Target, GpW protein from Alphaproteobacteria: MASVTEMQQRLEALLEARDSGALTVRHGDKSVTYRSDSEMAAAIASLEDRISAAQGLRPSRIIYPRTSKGY

Starting binder, a nanobody: QVQLVESGGGLAQAGGSLRLSCAASGRTSSLVASAWFRQPPGKEREFVAAGLSYSGSTYYADSVKGRFTISRDNAKNTVYLQMNSLKPEDTAVYYCAADRRIRNVYSDNYAYWGQGTQVTVSS

The two are predicted to dock like this:
Amino acid sequence: MASVTEMQQRLEALLEARDSGALTVRHGDKSVTYRSDSEMAAAIASLEDRISAAQGLRPSRIIYPRTSKGY
Amino acid sequence: QVQLVESGGGLAQAGGSLRLSCAASGRTSSLVASAWFRQPPGKEREFVAAGLSYSGSTYYADSVKGRFTISRDNAKNTVYLQMNSLKPEDTAVYYCAADRRIRNVYSDNYAYWGQGTQVTVSS
């Protein structure tokens, strides 16, 4: 299981890439190229939950009513 | 640089409802955690609710669970707190908070904070 620090760094790299419009994310000596922005958004969502779980946080409920479609 | 501005506070009767808004501006696409805290008169600031922007996971203080709902409008970069079944003990200054990192959502060490909006609930 990757450390919380490592997962946070991966999250930051993904967010930076999305801010710049890039589909390629570098973290350490690895490089990952995503097929689309929505694939990157899904990876971010997965990291969010993994980081929370690694810290022992348990969500009460997933509630995002009345939002725009997409990430 | 992110700026957060709360609105929607005011006076309510016990049993009533209010909806708070937190509008974010600046580099908002990198925000992954949003939260509401409140500071009752003469007390320390306490956690109310939090949400994760991409997964949609939410967290609530036991005292508000079932009565308050955190939500987000991605198009407007705005986070909401729907407060139902209000009680006098909900009286507080409510603060919006946000972060680019996932920290302990219950802790008040978020990177960005709004100025607060007063909520007063009378009997």
């Amino acid at each position: 299981m990757a450390s919380v620090t490592e997962m946070q760094q991966r999250l930051e790299a993904l967010l930076e890439a999305r801010d710049s419009g890039a589909l390629t994310v570098r973290h350490g000596d690895k490089s990952v190229t995503y097929r689309s922005d929505s694939e990157m958004a899904a990876a971010i969502a997965s990291l969010e939950d993994r980081i929370s779980a690694a810290q022992g946080l348990r969500p009460s409920r997933i509630i995002y009513p009345r939002t725009s479609k997409g990430y | 640089q992110v700026q957060l501005v709360e609105s929607g506070g005011g006076l309510a009767q016990a049993g009533g409802s209010l909806r708070l808004s937190c509008a974010a501006s600046g580099r908002t696409s990198s925000l992954v955690a949003s939260a509401w805290f409140r500071q009752p008169p003469g007390k320390e600031r306490e956690f109310v609710a939090a949400g994760l922007s991409y997964s949609g996971s939410t967290y609530y203080a036991d005292s508000v669970k079932g009565r308050f709902t955190i939500s987000r409008d991605n198009a407007k970069n705005t986070v909401y707190l729907q407060m139902n079944s209000l009680k006098p003990e909900d009286t507080a200054v409510y603060y919006c908070a946000a972060d680019r990192r996932i920290r302990n959502v219950y802790s008040d060490n978020y990177a960005y904070w709004g100025q607060g909006t007063q909520v007063t609930v009378s009997s």

The site combines a helical surface of the target, including Leu11, Leu15, Asp19, Glu48 and Asp49, with a loop that begins at Leu57. The binder's CDR1 lies near Leu15 and Asp19, while CDR2 and CDR3 reach both the helices and the loop. Numbering is sequential along each chain. All structures and effects on binding are computed rather than measured. Changes are made in the binder, and each round is compared with the parent sequence, the best design up to that point.

Round 1 evaluates Leu52 to Arg in CDR2, which is predicted to hurt binding severely. Leu52 packs against the target's Glu48. Arginine could in principle pair with that acid, but the variant has no reliable pose, and the change is dropped.

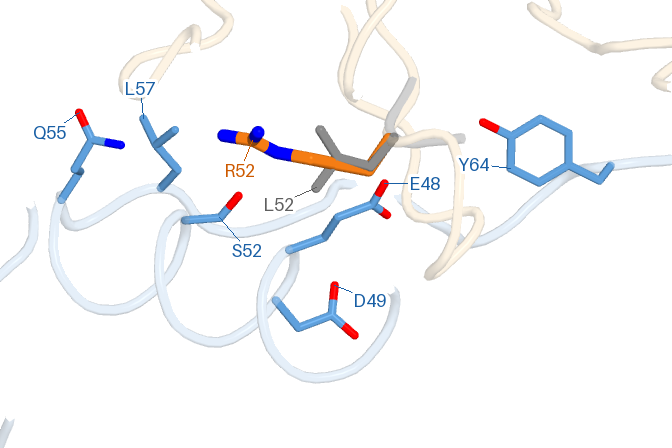
Leu52 to Arg is overlaid on the parent's pose near target Glu48, Asp49 and Ser52, with the old side chain gray, the new one orange and target residues blue. The close-ups each come from a single predicted structure, whose polar contacts are dashed; the description keeps to bonds found in a majority of the models.

With Thr58 to Gln in CDR2 and Ile102 to Phe in CDR3, round 2 is expected to give an essentially unchanged partner. Gln58 keeps the backbone hydrogen bond to target Ser60, loses the bonding to Arg61 and reaches Tyr64. Phe102 still packs on target Glu48 and Ile51, trading Leu11 and Gln55 for Ser52. Gains and losses may cancel, and neither change is kept.

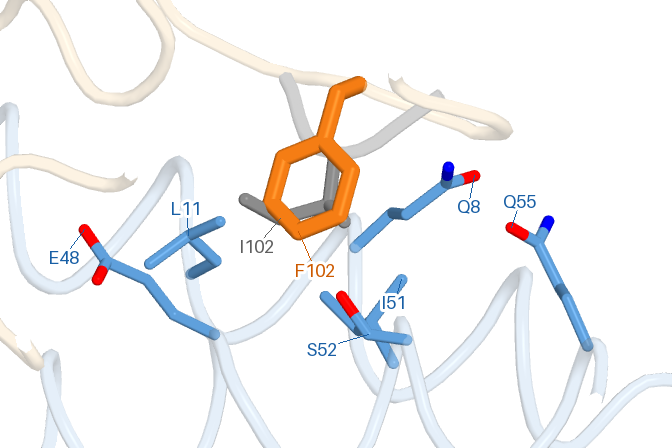
Ile102 to Phe is shown with target Gln8, Leu11, Glu48, Ile51, Ser52 and Gln55.

In round 3, the predicted effect of Tyr54 to Asn is detrimental. This CDR2 tyrosine lies against target Leu15, Ala41, Ile44, Ala45 and Glu48 and hydrogen-bonds to Arg18. A small amide probably cannot cover that largely nonpolar patch. No dependable pose emerges, and Tyr54 stays.

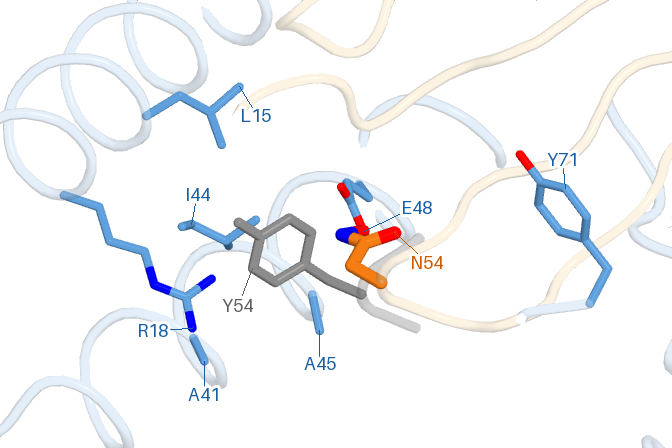
Tyr54 to Asn is shown with target Leu15, Arg18, Ala41, Ile44, Ala45 and Glu48.

The round 4 binder, bearing Tyr59 to Pro in CDR2, underperforms the parent sequence in the model. Tyr59 hydrogen-bonds to target Ser52 and rests along Leu57, Arg58 and Pro59. Proline lacks the aromatic ring and hydroxyl and may also distort the strand. The variant cannot be placed with confidence and is discarded.

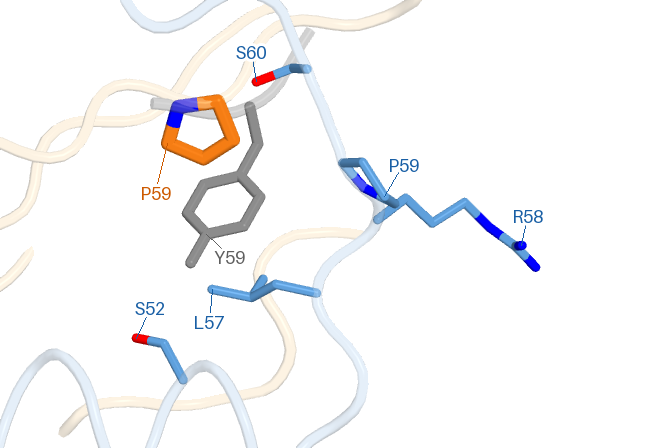
Tyr59 to Pro is shown with target Ser52 and the loop from Leu57 to Ser60.

Taken on its own in round 5, Leu52 to Phe is predicted to favor binding. The ring keeps the packing on target Glu48 and extends it to Ser52, while the binder's Tyr54 gains packing on Arg18. A broad, uncharged side chain seems to suit this helix face better than leucine or arginine. Phe52 enters the parent sequence.

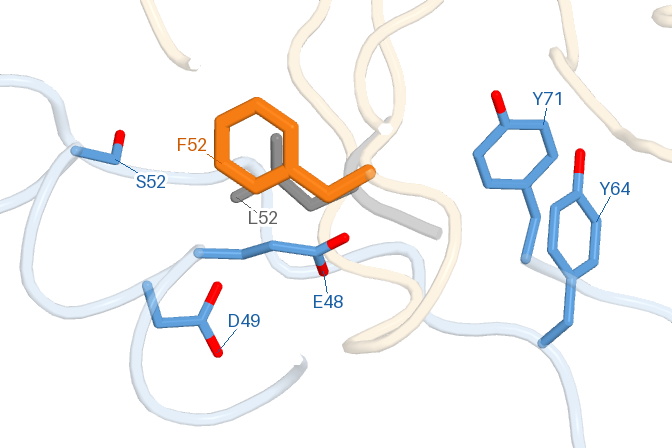
Leu52 to Phe is shown with target Glu48, Asp49 and Ser52.

In round 6, Thr58 to Ile leaves the modelled interaction about the same. Ile58 keeps the backbone hydrogen bond to target Ser60 and adds packing on Tyr71, while the binder's Ile102 loses its bond to Gln55. Position 58 probably works mainly through its backbone, which also fits the result with glutamine. Threonine is retained.

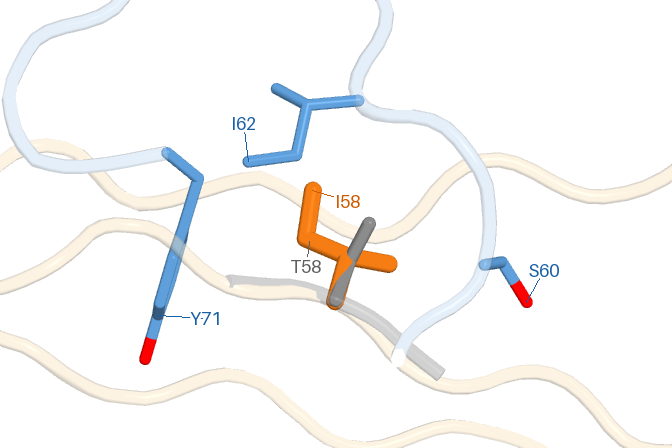
Thr58 to Ile is shown with target Ser60, Ile62 and Tyr71.

Round 7 evaluates Gly51 to Ala in CDR2, which is computed neither to help nor to hurt binding. Glycine only grazes target Tyr71, and alanine makes no consistent contact. The binder's Arg27 regains a salt bridge to Asp19 and its Ser57 regains packing on Pro59, without net benefit. The change is not adopted.

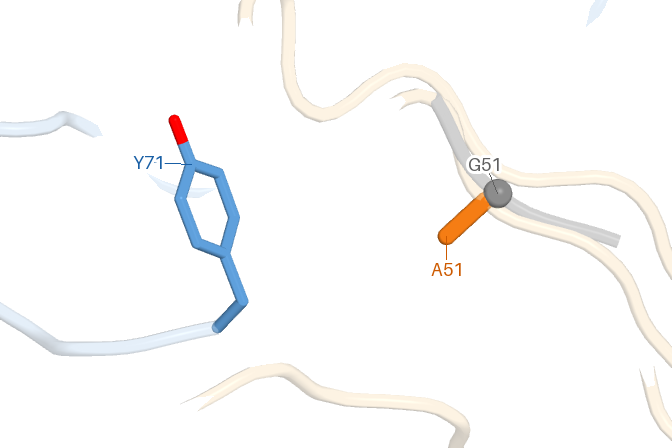
Gly51 to Ala is shown with target Tyr71.

Introducing Ser30 to Arg into CDR1 in round 8 is expected to give the target a tighter partner. Serine scarcely reaches target Leu15 and Asp19, whereas arginine packs along Leu15 and Glu16 and forms a salt bridge with Asp19. Its long chain and positive tip appear well matched to a nonpolar residue bordered by acids. Arg30 is carried forward.

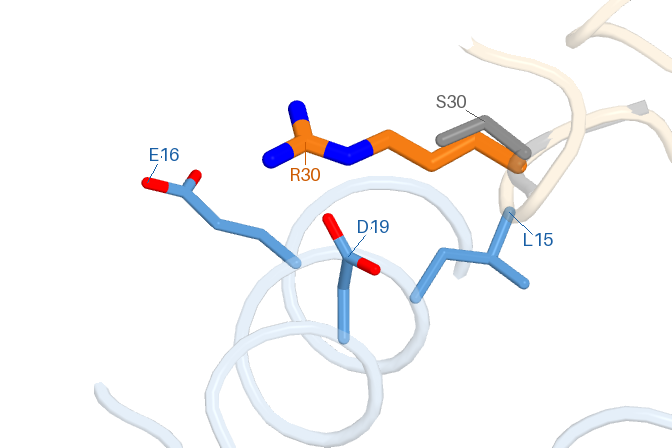
Ser30 to Arg is shown with target Leu15, Glu16 and Asp19.

Round 9 combines Phe52 to Leu with Ser53 to Arg, and the predicted effect on affinity is detrimental. Leu52 gives up the packing on target Ser52, and Arg53 remains at the fringe of Glu48 with no salt bridge. Undoing the round 5 gain could account for the decline, so the role of Arg53 is unresolved. Both changes are dropped.

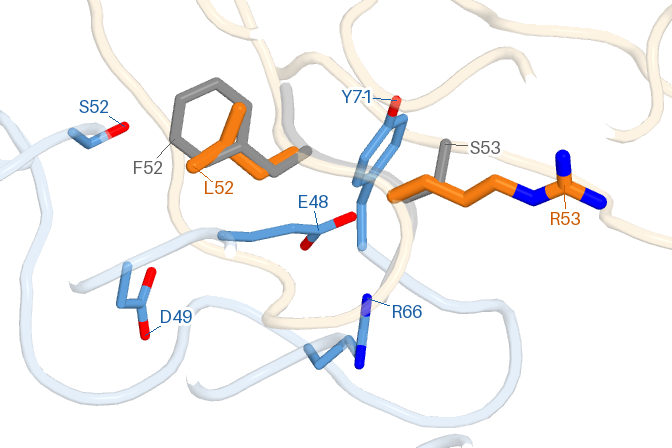
Phe52 to Leu and Ser53 to Arg are shown with target Glu48, Ser52 and Tyr71.

The round 10 binder, bearing Val32 to Ile in CDR1, falls far below the parent sequence in predicted binding. Valine touches target Leu11, Leu15 and Glu48, and isoleucine keeps only the leucines. That modest difference does not explain so large a decline, though the extra methyl group may crowd a tight space. Val32 stays.

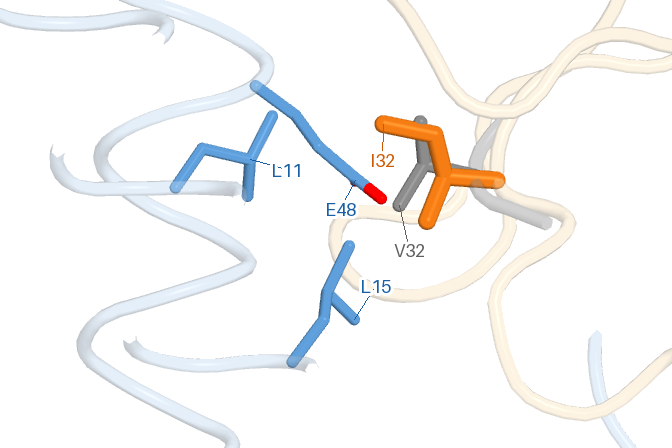
Val32 to Ile is shown with target Leu11, Leu15 and Glu48.

Taken together in round 11, Ser34 to Arg in CDR1 and Tyr59 to Pro are predicted to disfavor binding strongly. Ser34 has only marginal contact with target Tyr71, while Tyr59 links the helix at Ser52 to the adjoining loop. No credible pose is found. Proline was already unfavorable alone, and the share due to Arg34 is uncertain. Neither is kept.

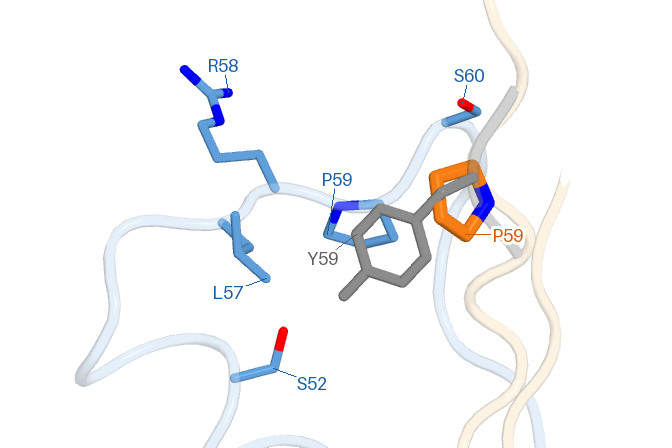
Tyr59 to Pro is overlaid on the parent's pose beside target Ser52, Leu57, Arg58 and Pro59.

With Ser55 to Asn in CDR2, the modelled interaction suffers greatly in round 12. The serine hydroxyl hydrogen-bonds to target Glu48 and Asp49, but the amide bonds only to Asp49. Nearby, the binder's Phe52 loses its packing on Glu48, and its Ser57 and Tyr59 lose hydrogen bonds to Asp49 and Ser52. The larger side chain seems to unseat the loop, and serine is retained.

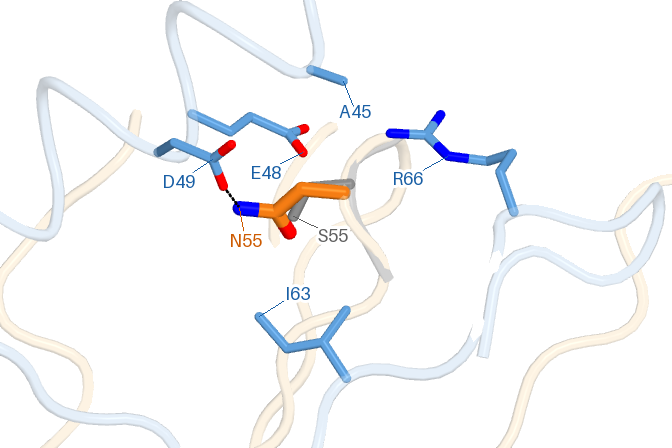
Ser55 to Asn is shown with target Ala45, Glu48 and Asp49.

Round 13 evaluates Phe52 to Asn with Arg101 to Ile in CDR3, a pair predicted to hurt binding badly. The changes remove the ring lying on target Glu48 and Ser52, and the arginine that packs on Gln8 and pairs with Glu12. The variant lacks a trustworthy pose and is discarded. Losing the ring is a plausible cause, but the effects cannot be separated.

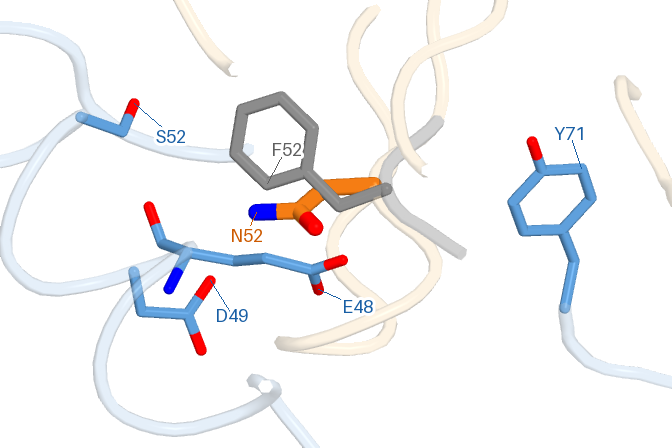
Phe52 to Asn is overlaid on the parent's pose near target Glu48, Asp49 and Ser52.

Round 14 introduces Ser53 to Tyr in CDR2 and Arg103 to Thr in CDR3, and the target is expected to find a tighter partner. Tyr53 packs on target Tyr71, which serine only brushed. Thr103, like the arginine, stays peripheral to Gln55 and Leu57. The binder's Asn104 gains a backbone hydrogen bond to Gln55, while its Arg101 loses the salt bridge to Glu12. Aromatic packing may contribute, but neither change is tested alone. Both join the parent sequence.

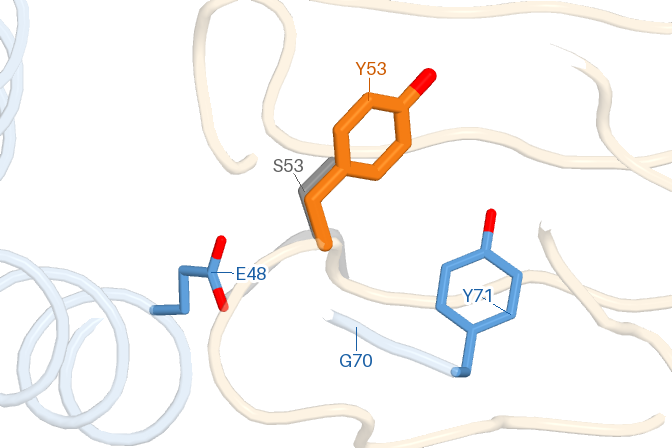
Ser53 to Tyr is shown with target Glu48, Gly70 and Tyr71.

In round 15, the computed effect of Ile102 to Thr is strongly detrimental. Threonine keeps the packing on target Glu48 and the backbone hydrogen bond to Gln8, and adds a bond to Gln55, but no longer covers Ile51 and Ser52. Since phenylalanine was tolerated within the round 2 pair, nonpolar bulk appears to be what matters. Ile102 stays.

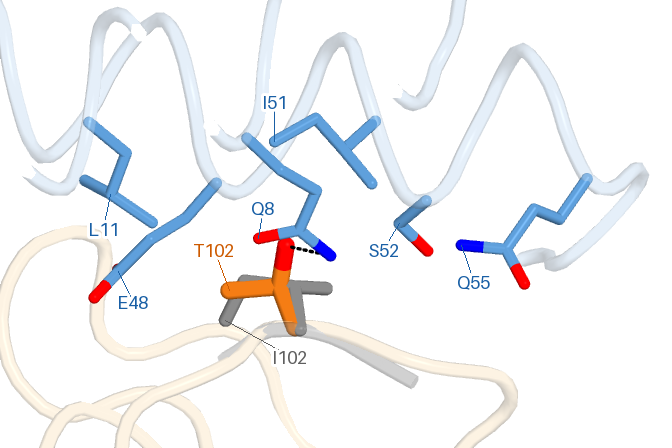
Ile102 to Thr is shown with target Gln8, Glu48, Ile51, Ser52 and Gln55.

The round 16 binder, bearing Arg100 to Asp and Arg101 to Lys in CDR3, is predicted to underperform the parent sequence. Before and after, position 100 only skims target Leu15 and position 101 only skims Gln8, so direct contacts do not explain the result. Added negative charge may be unwelcome near this acidic surface. Both changes are dropped.

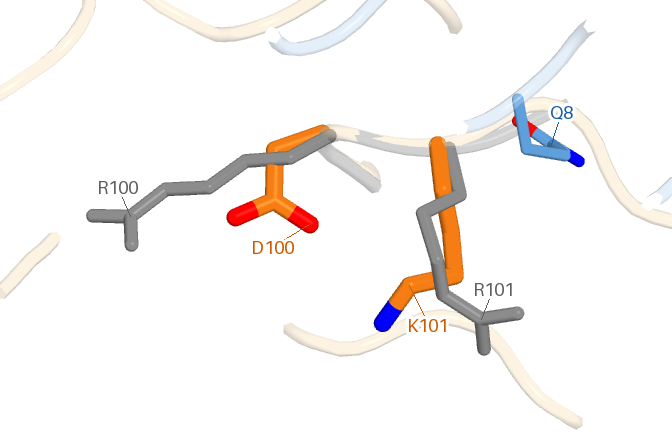
Arg100 to Asp and Arg101 to Lys are shown with target Gln8.

The best design is the round 14 variant, which carries Ser30 to Arg, Leu52 to Phe, Ser53 to Tyr and Arg103 to Thr. It is predicted to bind far better than the starting nanobody, with moderate confidence in the modelled interface.

Final binder: QVQLVESGGGLAQAGGSLRLSCAASGRTSRLVASAWFRQPPGKEREFVAAGFYYSGSTYYADSVKGRFTISRDNAKNTVYLQMNSLKPEDTAVYYCAADRRITNVYSDNYAYWGQGTQVTVSS

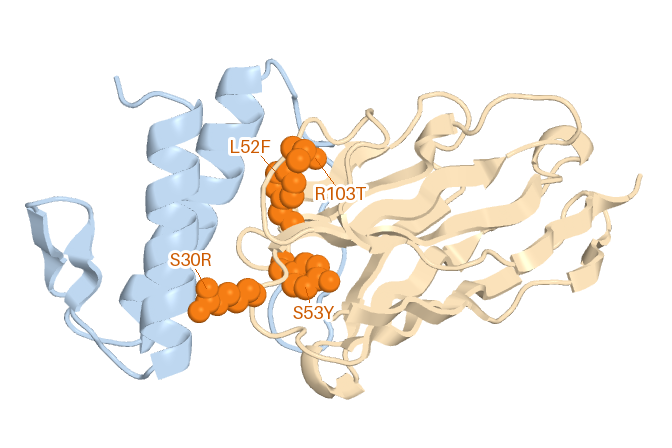
The whole final complex is shown with the target pale blue, the binder pale orange and side chains that differ from the start as orange spheres.

The predictions favor a binder centered on an aromatic CDR2. Phe52 covers target Glu48 and Ser52, Tyr54 fills the patch between Leu15 and Ala45, and Tyr59 bridges the helix and loop. Tyr53 against target Tyr71 is also favored, though only in combination with Thr103. Among these rings, position 55 suits a small hydroxyl that bonds to both Glu48 and Asp49, while position 58 pairs with target Ser60 through its backbone and tolerates other side chains. On the flanks, the models prefer arginine at position 30 facing Asp19, valine at 32 against Leu15, and a large nonpolar residue at 102 over Ile51.

The same predictions argue against arginine at binder position 52 despite the nearby acids, small polar residues at 54 or 102, proline at 59, and even slightly larger side chains at 32 or 55.